# Swapping residues in a nanobody against cytidylate kinase

Target, bacterial cytidylate kinase: MRHVYWIGGGSGAGKSTVARRLADRHGWRRYASDDVMAEHARRTTAEEAPFLHAFMAMDMDERWVDRTPETMLETFHWFRGEAFGLIVEDLARMPRKTPVVVEGFRLLPHLVKPLLTEPGHAVWLLPTPEFRQVAFSSRATPGGSFTRRTADPRRADHNIAVRDALFTDRLHEETTRLGLPAVTVDGTMTEDELTERIGEVFRL

Starting nanobody, numbered sequentially: EVQLVESGGGLVQPGRSLTLSCAASGFWQGQEFSGWYRQAPGKQRELVAAIWEQTAGKADSVKGRFTISRDNAKNSIYLQMNSLRPEDTALYYCAASETDIFSMYWGQGTQVTVSS

The predicted pose of the binder on its target:
């Protein structure tokens, strides 16, 4: 795993942009964990990933409206680390001579730490509530978001925002407790400045 | 927008067979998962059969008595249920996702009642 650089963090924190820029600058491979969610769902059984399969059986109101944000946090399969091992398997199949930047919210600090040869090969991007709100709003399209397919889109949007805030707090607590690098993202840095900051963490 | 409409439910005697249909309408960006779920009174919704596009659309049945199939020309998904038992009584739902499994679509359900 010496060739792997990890960029975790909350949704909307700029992980994908930073990872892409670093990969382009250095000729690295890029692994976006969001791109493999459906494949990883297919590669698991309900015994291996019970929260994932329970989530898939929920309709849109059960997923986003009817439950509290706290319950949504506690039962969300990706926040629990289900199928994280499939990310490790995928990385192990990649050529080791070319570094890989892996990014996504599935990269939980306590799961990544045992795989690190150096603490400087991982970083977590922690967006402020205000920054997440802007990122969430910019994802709205003329056709609407998937929360429009619920009985109460406003409540669904609120529940997701609160859940994501709770998850970011958990990432902050874990990175602090585990002595892992974290960077707050509040919009004061440009994409170039954020990329430079992460490059410094990685000692690039 | 994708819409799913189930049909073919009804009252049927134990031991008989029934075919459920799920008609999909609207434009798909790509289909990743299609499945049939059921929910009996007081029970959680459970998967009965599924098709994943990444396995070339091969069906994955939970029970040997139930078989899922797809007809792409008719934009339809079917559930063949054989040797029906009273415990198969449930509301049956068709579900499908595009490449983003957070974009799951659900039908309204069709009731299957297995009783003498």
């Amino acid at each position: 795993m010496r060739h792997v650089y990890w960029i975790g963090g909350g949704s909307g924190a700029g992980k994908s942009t930073v990872a892409r820029r670093l990969a382009d600058r250095h000729g690295w491979r890029r692994y976006a964990s969001d791109d493999v969610m459906a494949e990883h769902a297919r590669r698991t059984t309900a015994e291996e990933a019970p929260f994932l399969h329970a989530f898939m059986a929920m309709d849109m109101d059960e997923r986003w409206v009817d439950r509290t944000p706290e319950t949504m946090l506690e039962t969300f399969h990706w926040f629990r680390g289900e199928a994280f091992g499939l990310i490790v398997e995928d990385l192990a199949r990649m050529p080791r001579k070319t570094p890989v930047v892996v990014e996504g919210f599935r990269l939980l600090p306590h799961l990544v730490k045992p795989l690190l040869t150096e603490p400087g090969h991982a970083v977590w991007l922690l967006p402020t509530p205000e920054f997440r709100q802007v990122a969430f709003s910019s994802r709205a399209t003329p056709g609407g978001s998937f929360t429009r397919r619920t009985a109460d889109p406003r409540r669904a949007d609120h529940n997701i925002a609160v859940r994501d805030a709770l998850f970011t707090d958990r990432l902050h607590e874990e990175t602090t407790r585990l002595g892992l690098p974290a960077v707050t993202v509040d919009g004061t840095m440009t994409e170039d400045e954020l990329t430079e900051r992460i490059g410094e963490v990685f000692r690039l | 927008e994708v819409q799913l409409v189930e049909s073919g439910g009804g009252l049927v005697q134990p031991g008989r067979s029934l075919t459920l249909s799920c008609a999909a309408s609207g434009f798909w960006q790509g289909q990743e998962f299609s499945g049939w779920y059921r929910q009996a009174p007081g029970k959680q919704r459970e998967l009965v059969a599924a098709i994943w596009e990444q396995t070339a659309g091969k069906a994955d049945s939970v029970k040997g008595r139930f078989t899922i199939s797809r007809d792409n020309a008719k934009n339809s998904i079917y559930l063949q249920m054989n040797s029906l038992r009273p415990e198969d009584t449930a509301l049956y739902y068709c579900a499908a996702s595009e490449t983003d499994i957070f974009s799951m679509y659900w039908g309204q359900g069709t009731q299957v009642t297995v009783s003498s």

Binding was never measured; every structure and outcome here is a computed prediction.

## Step 1: Glutamate in place of Thr55 and Met104, methionine in place of Thr99

Q: Binder Thr55 meets target Arg42, Thr99 grazes target Ala38, and Met104 contacts target Arg63 and Arg149. Do these swaps impair predicted binding?

A: Yes, severely, so the starting design remains the incumbent. No reliable pose emerges to explain why.

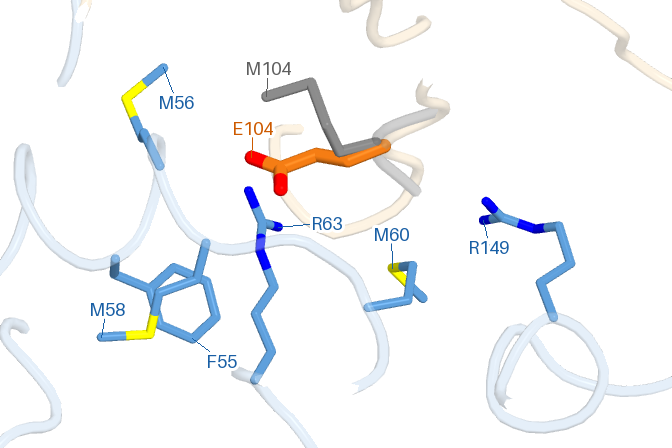
Glutamate (orange) in place of Met104 (gray), overlaid on the starting pose near target Arg63 and Arg149 (blue). These views use one predicted model apiece and draw its polar contacts as dashes; the description keeps to bonds found in a majority of the models.

## Step 2: Serine in place of Thr99, leucine in place of Phe102, asparagine in place of Met104

Q: In the binder's CDR3 loop, between Thr99 and Met104, Phe102 rests against target Met37, Phe55, Phe76 and Trp78. What is the predicted binding consequence?

A: Improvement. All three carry forward. Leu102 contacts target Trp64 and Phe76, its backbone hydrogen-bonding to Arg63 and Trp64. Asn104 keeps methionine's partners and adds a hydrogen bond to target Met58's backbone. These bonds may anchor the loop, though no swap is isolated.

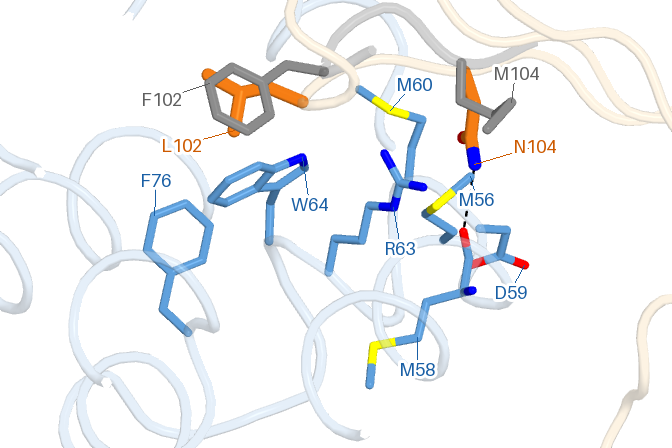
Leucine and asparagine in place of Phe102 and Met104, near target Met58, Arg63 and Trp64.

## Step 3: Valine in place of Trp52, arginine in place of Thr55

Q: In CDR2, Trp52 covers target Ala38, Ala41, Arg42 and Met56, while Thr55 meets Arg42. Is this variant a stronger predicted binder than the incumbent?

A: Yes, stronger, and both swaps stay. Arg55 forms a salt bridge with target Glu39, despite positive Arg42 nearby. Val52 retains target Ala38 and Arg42, and its smaller size may explain why binder Phe33 now reaches target Ala41 and Arg42.

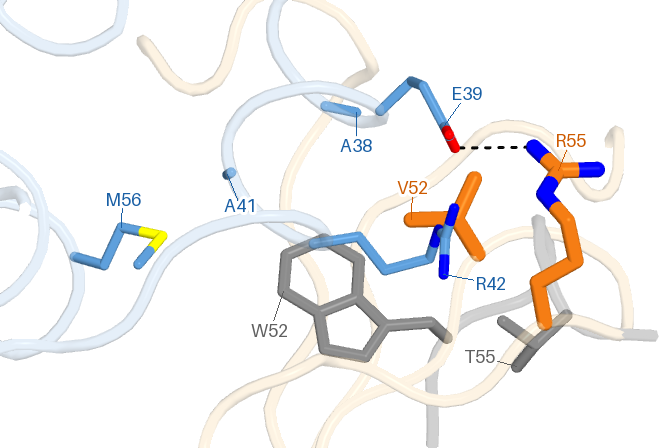
Valine and arginine in place of Trp52 and Thr55, near target Glu39 and Arg42.

## Step 4: Tryptophan in place of Ser103, glutamate in place of Tyr105

Q: Ser103 touches target Met60 and Phe146 and hydrogen-bonds to Arg149, against which binder Tyr105 lies. Is modelled binding impaired?

A: Yes, greatly; the incumbent stays. The variant cannot be placed reliably, but tryptophan may crowd serine's site.

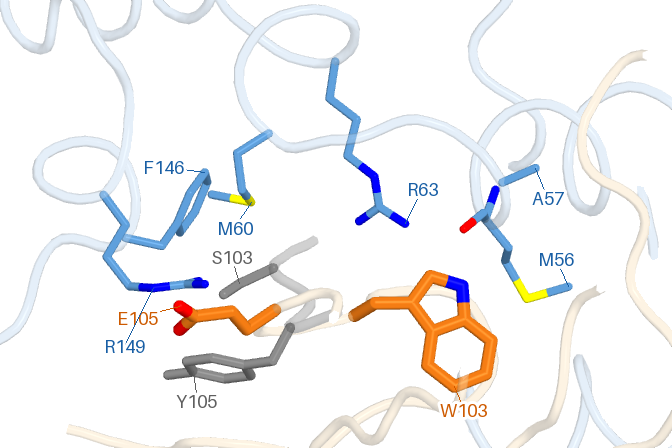
Tryptophan and glutamate in place of Ser103 and Tyr105, overlaid near target Met60 and Arg149.

## Step 5: Lysine in place of Phe33, threonine in place of Lys58, isoleucine in place of Leu102

Q: Phe33 touches target Ala41, Arg42 and Met56; Lys58 lines target Arg42 through Thr45; Leu102 meets target Trp64, Phe76 and Phe146. Which word describes the predicted effect on binding?

A: Decline, a steep one, so nothing is kept. Without a dependable pose, the cause stays open.

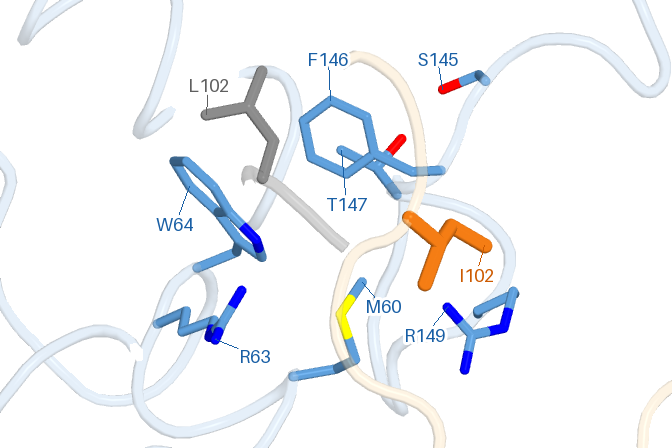
Isoleucine in place of Leu102, overlaid near target Trp64 and Phe146.

## Step 6: Tyrosine in place of Arg55, arginine in place of Lys58

Q: Binder Arg55 and Lys58 form salt bridges with target Glu39 and Glu48, respectively. Is the variant expected to bind more strongly?

A: No, far more weakly, and it is dropped. Its placement is uncertain, but neutral tyrosine cannot keep the Glu39 bridge, which may contribute.

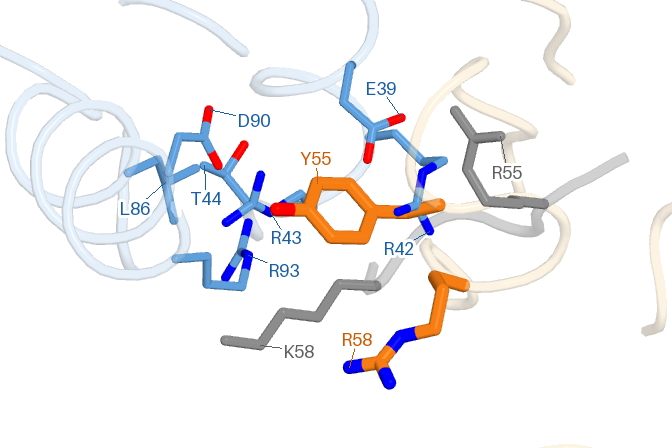
Tyrosine and arginine in place of Arg55 and Lys58, overlaid near target Glu39 and Arg42.

## Step 7: Aspartate in place of Ser97, leucine in place of Ile101

Q: In CDR3, Ser97 grazes target Arg63; Ile101 contacts target Met37, Ala38, Phe55, Met56 and Arg63. Is predicted binding impaired?

A: Not at all; it's enhanced, and both swaps carry forward. Asp97 forms a salt bridge with target Arg63, while Leu101 trades target Phe55 and Met56 for Trp78. Charge pairing, better hydrophobic fit or both could be responsible.

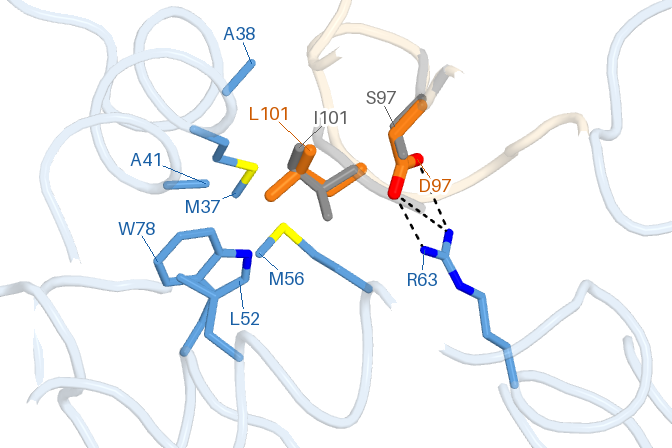
Aspartate and leucine in place of Ser97 and Ile101, near target Arg63 and Trp78.

## Step 8: Isoleucine in place of Ser103, glycine in place of Tyr105

Q: Both outgoing residues engage target Arg149. What happens to modelled binding?

A: Decline, and a large one; the incumbent stands. No trustworthy pose results, though losing both serine's hydroxyl and tyrosine's ring plausibly releases Arg149.

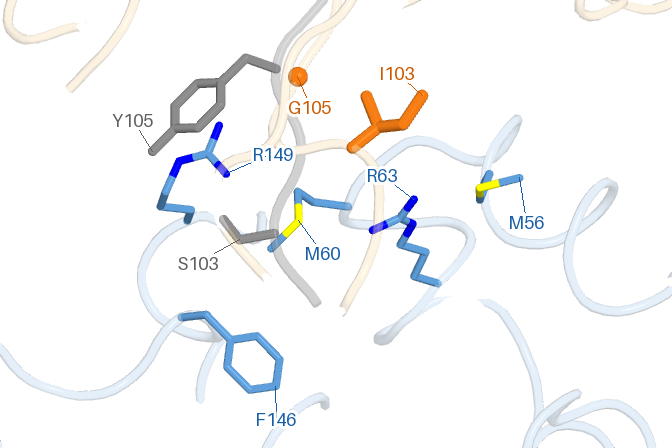
Isoleucine and glycine in place of Ser103 and Tyr105, overlaid near target Arg149.

## Step 9: Lysine in place of Gln31, aspartate in place of Leu102, glutamate in place of Ser103

Q: CDR1's Gln31 brushes target Ala38, Leu102 meets target Trp64 and Phe146, and Ser103 contacts target Met60 and Arg149. Is predicted binding stronger?

A: No, much weaker, so all are discarded. The pose is unresolved, but burying carboxylates beside hydrophobic residues is probably costly.

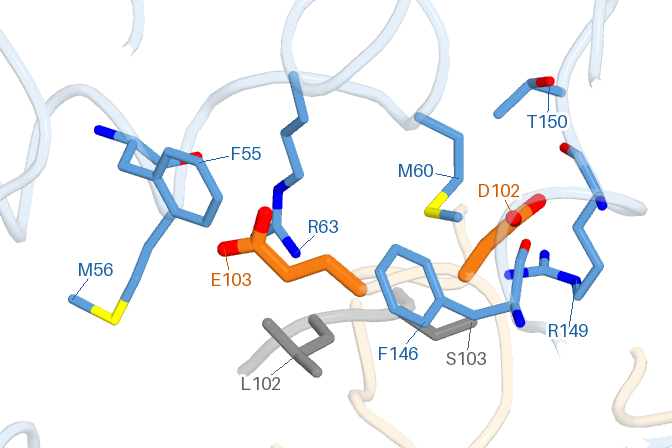
Aspartate and glutamate in place of Leu102 and Ser103, overlaid near target Met60 and Phe146.

## Step 10: Glutamate in place of Val52, tryptophan in place of Gly57

Q: Val52 sits against target Ala38 and Arg42; binder Gly57 skims the latter. Is computed binding impaired?

A: Yes, heavily; neither stays. Glu52 gains a salt bridge with target Arg42, but binder Ala56 and Lys58 lose their backbone hydrogen bonds to it, suggesting that CDR2 shifts.

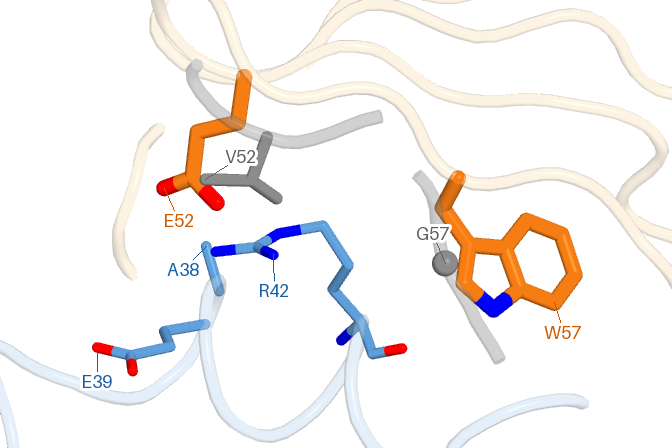
Glutamate and tryptophan in place of Val52 and Gly57, near target Arg42.

## Step 11: Methionine in place of Ala56, asparagine in place of Lys58, phenylalanine in place of Leu102

Q: Ala56 and Lys58 hold target Arg42; Leu102 meets target Trp64 and Phe146. What verdict captures the predicted binding change?

A: Decline, a sharp one, leaving the incumbent unchanged. Phe102 keeps leucine's partners, but binder Met56 and Asn58 make no lasting contact, so CDR2 is the likelier source.

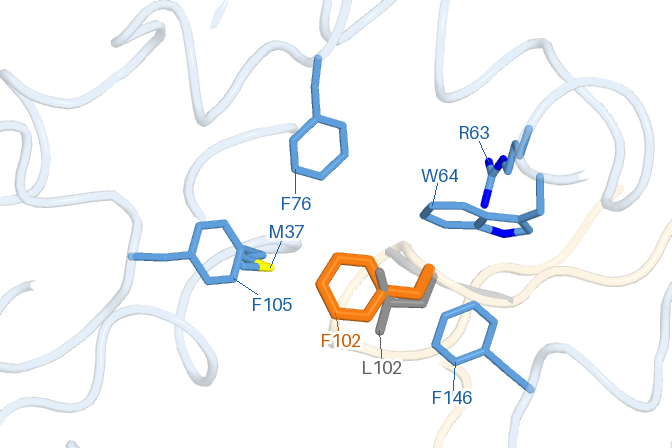
Phenylalanine in place of Leu102, near target Trp64 and Phe146.

## Step 12: Glutamate in place of Val52, tryptophan in place of Leu101

Q: Val52 touches target Ala38 and Arg42; Leu101 nestles among target Met37, Ala38 and Trp78. Is this a stronger predicted binder?

A: No, far weaker, and it is set aside. No convincing pose appears; the added charge, bulk or both may interfere.

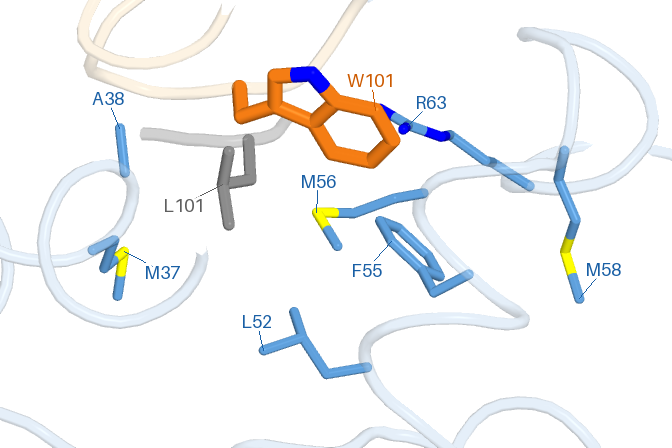
Tryptophan in place of Leu101, overlaid near target Met37 and Ala38.

## Step 13: Isoleucine in place of Gln31, tryptophan in place of Ala56, leucine in place of Ser103

Q: Gln31 brushes target Ala38; Ala56 and Ser103 hydrogen-bond to target Arg42 and Arg149, respectively. Is expected binding impaired?

A: Yes, drastically; the incumbent remains. Larger side chains may not fit at 56 or 103, but no reliable pose confirms this.

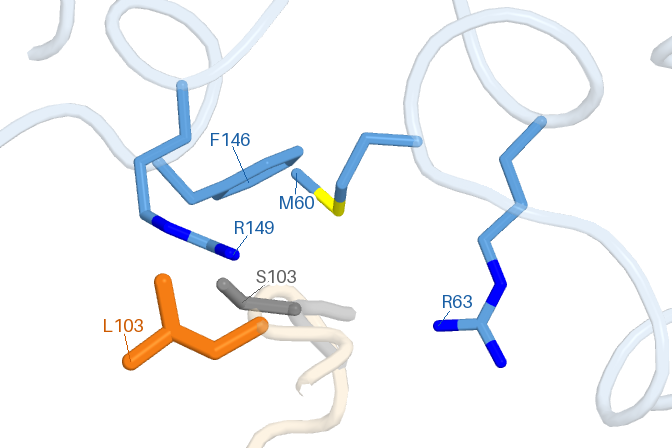
Leucine in place of Ser103, overlaid near target Met60 and Arg149.

## Step 14: Proline in place of Phe33, histidine in place of Asp100

Q: Phe33 covers target Ala41, Arg42 and Met56; Asp100 scarcely reaches target Met37. What is the modelled binding consequence?

A: Decline, by a wide margin; both are dropped. Pro33 touches only target Ala38, and His100 meets target Asp34. CDR2's backbone bonds to target Arg42 vanish, perhaps because the phenyl ring supports that arrangement.

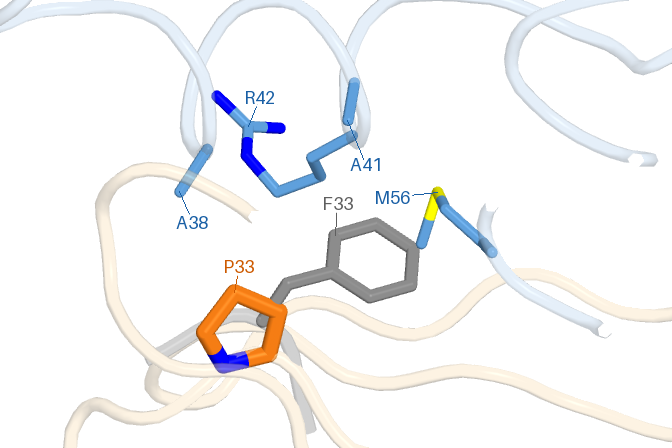
Proline in place of Phe33, near target Ala38 and Arg42.

## Step 15: Tyrosine in place of Phe33, threonine in place of Val52

Q: Both outgoing residues touch target Arg42, and Val52 also meets target Ala38. Is stronger binding predicted?

A: No, much weaker; neither is kept. Tyr33 retains phenylalanine's partners, but Thr52 loses target Ala38 and CDR2's backbone bonds to Arg42 disappear. This patch may tolerate added hydroxyls poorly.

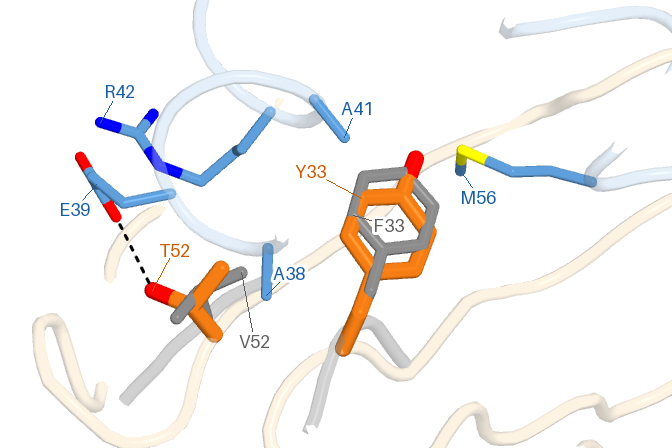
Tyrosine and threonine in place of Phe33 and Val52, near target Ala38 and Arg42.

## Step 16: Glutamine in place of Phe33, isoleucine in place of Ser99 and Leu102

Q: Phe33 covers target Ala41, Arg42 and Met56; Ser99's backbone bonds to target Ala38; Leu102 meets target Trp64 and Phe146. Which word sums up the predicted binding effect?

A: Decline, a large one; the incumbent holds. Ile102 preserves leucine's contacts, but Gln33 keeps only target Met56, Ile99 loses its bond, and CDR2's backbone releases target Arg42. These losses probably contribute.

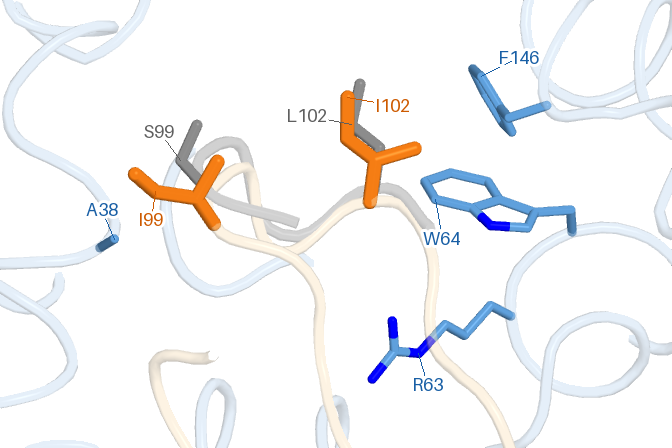
Isoleucine in place of Ser99 and Leu102, near target Ala38 and Trp64.

## What this target wants

The best design combines steps 2, 3 and 7 and is predicted to bind far better than the start: EVQLVESGGGLVQPGRSLTLSCAASGFWQGQEFSGWYRQAPGKQRELVAAIVEQRAGKADSVKGRFTISRDNAKNSIYLQMNSLRPEDTALYYCAADESDLLSNYWGQGTQVTVSS

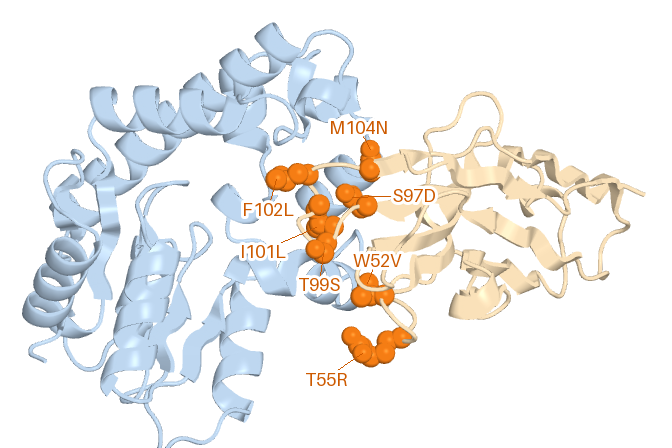
The final complex, with target pale blue, binder pale orange and changed side chains as orange spheres.

Around target Arg42, the predictions favor nonpolar Phe33 and compact Val52 on the binder, with positive Arg55 and Lys58 facing target Glu39 and Glu48. Backbone hydrogen bonds from binder positions 56 and 58 to Arg42 look important, since every weaker variant with a usable pose loses them.

In CDR3, they favor acidic Asp97 opposite target Arg63, leucines at 101 and 102 against the target's hydrophobic surface, and small Ser103, polar Asn104 and aromatic Tyr105 around target Arg149.

They disfavor bulk at binder positions 56, 57 and 103, polarity at 33 and 52, and charge at 102. Because the swaps always come in groups, each single-position preference remains an inference.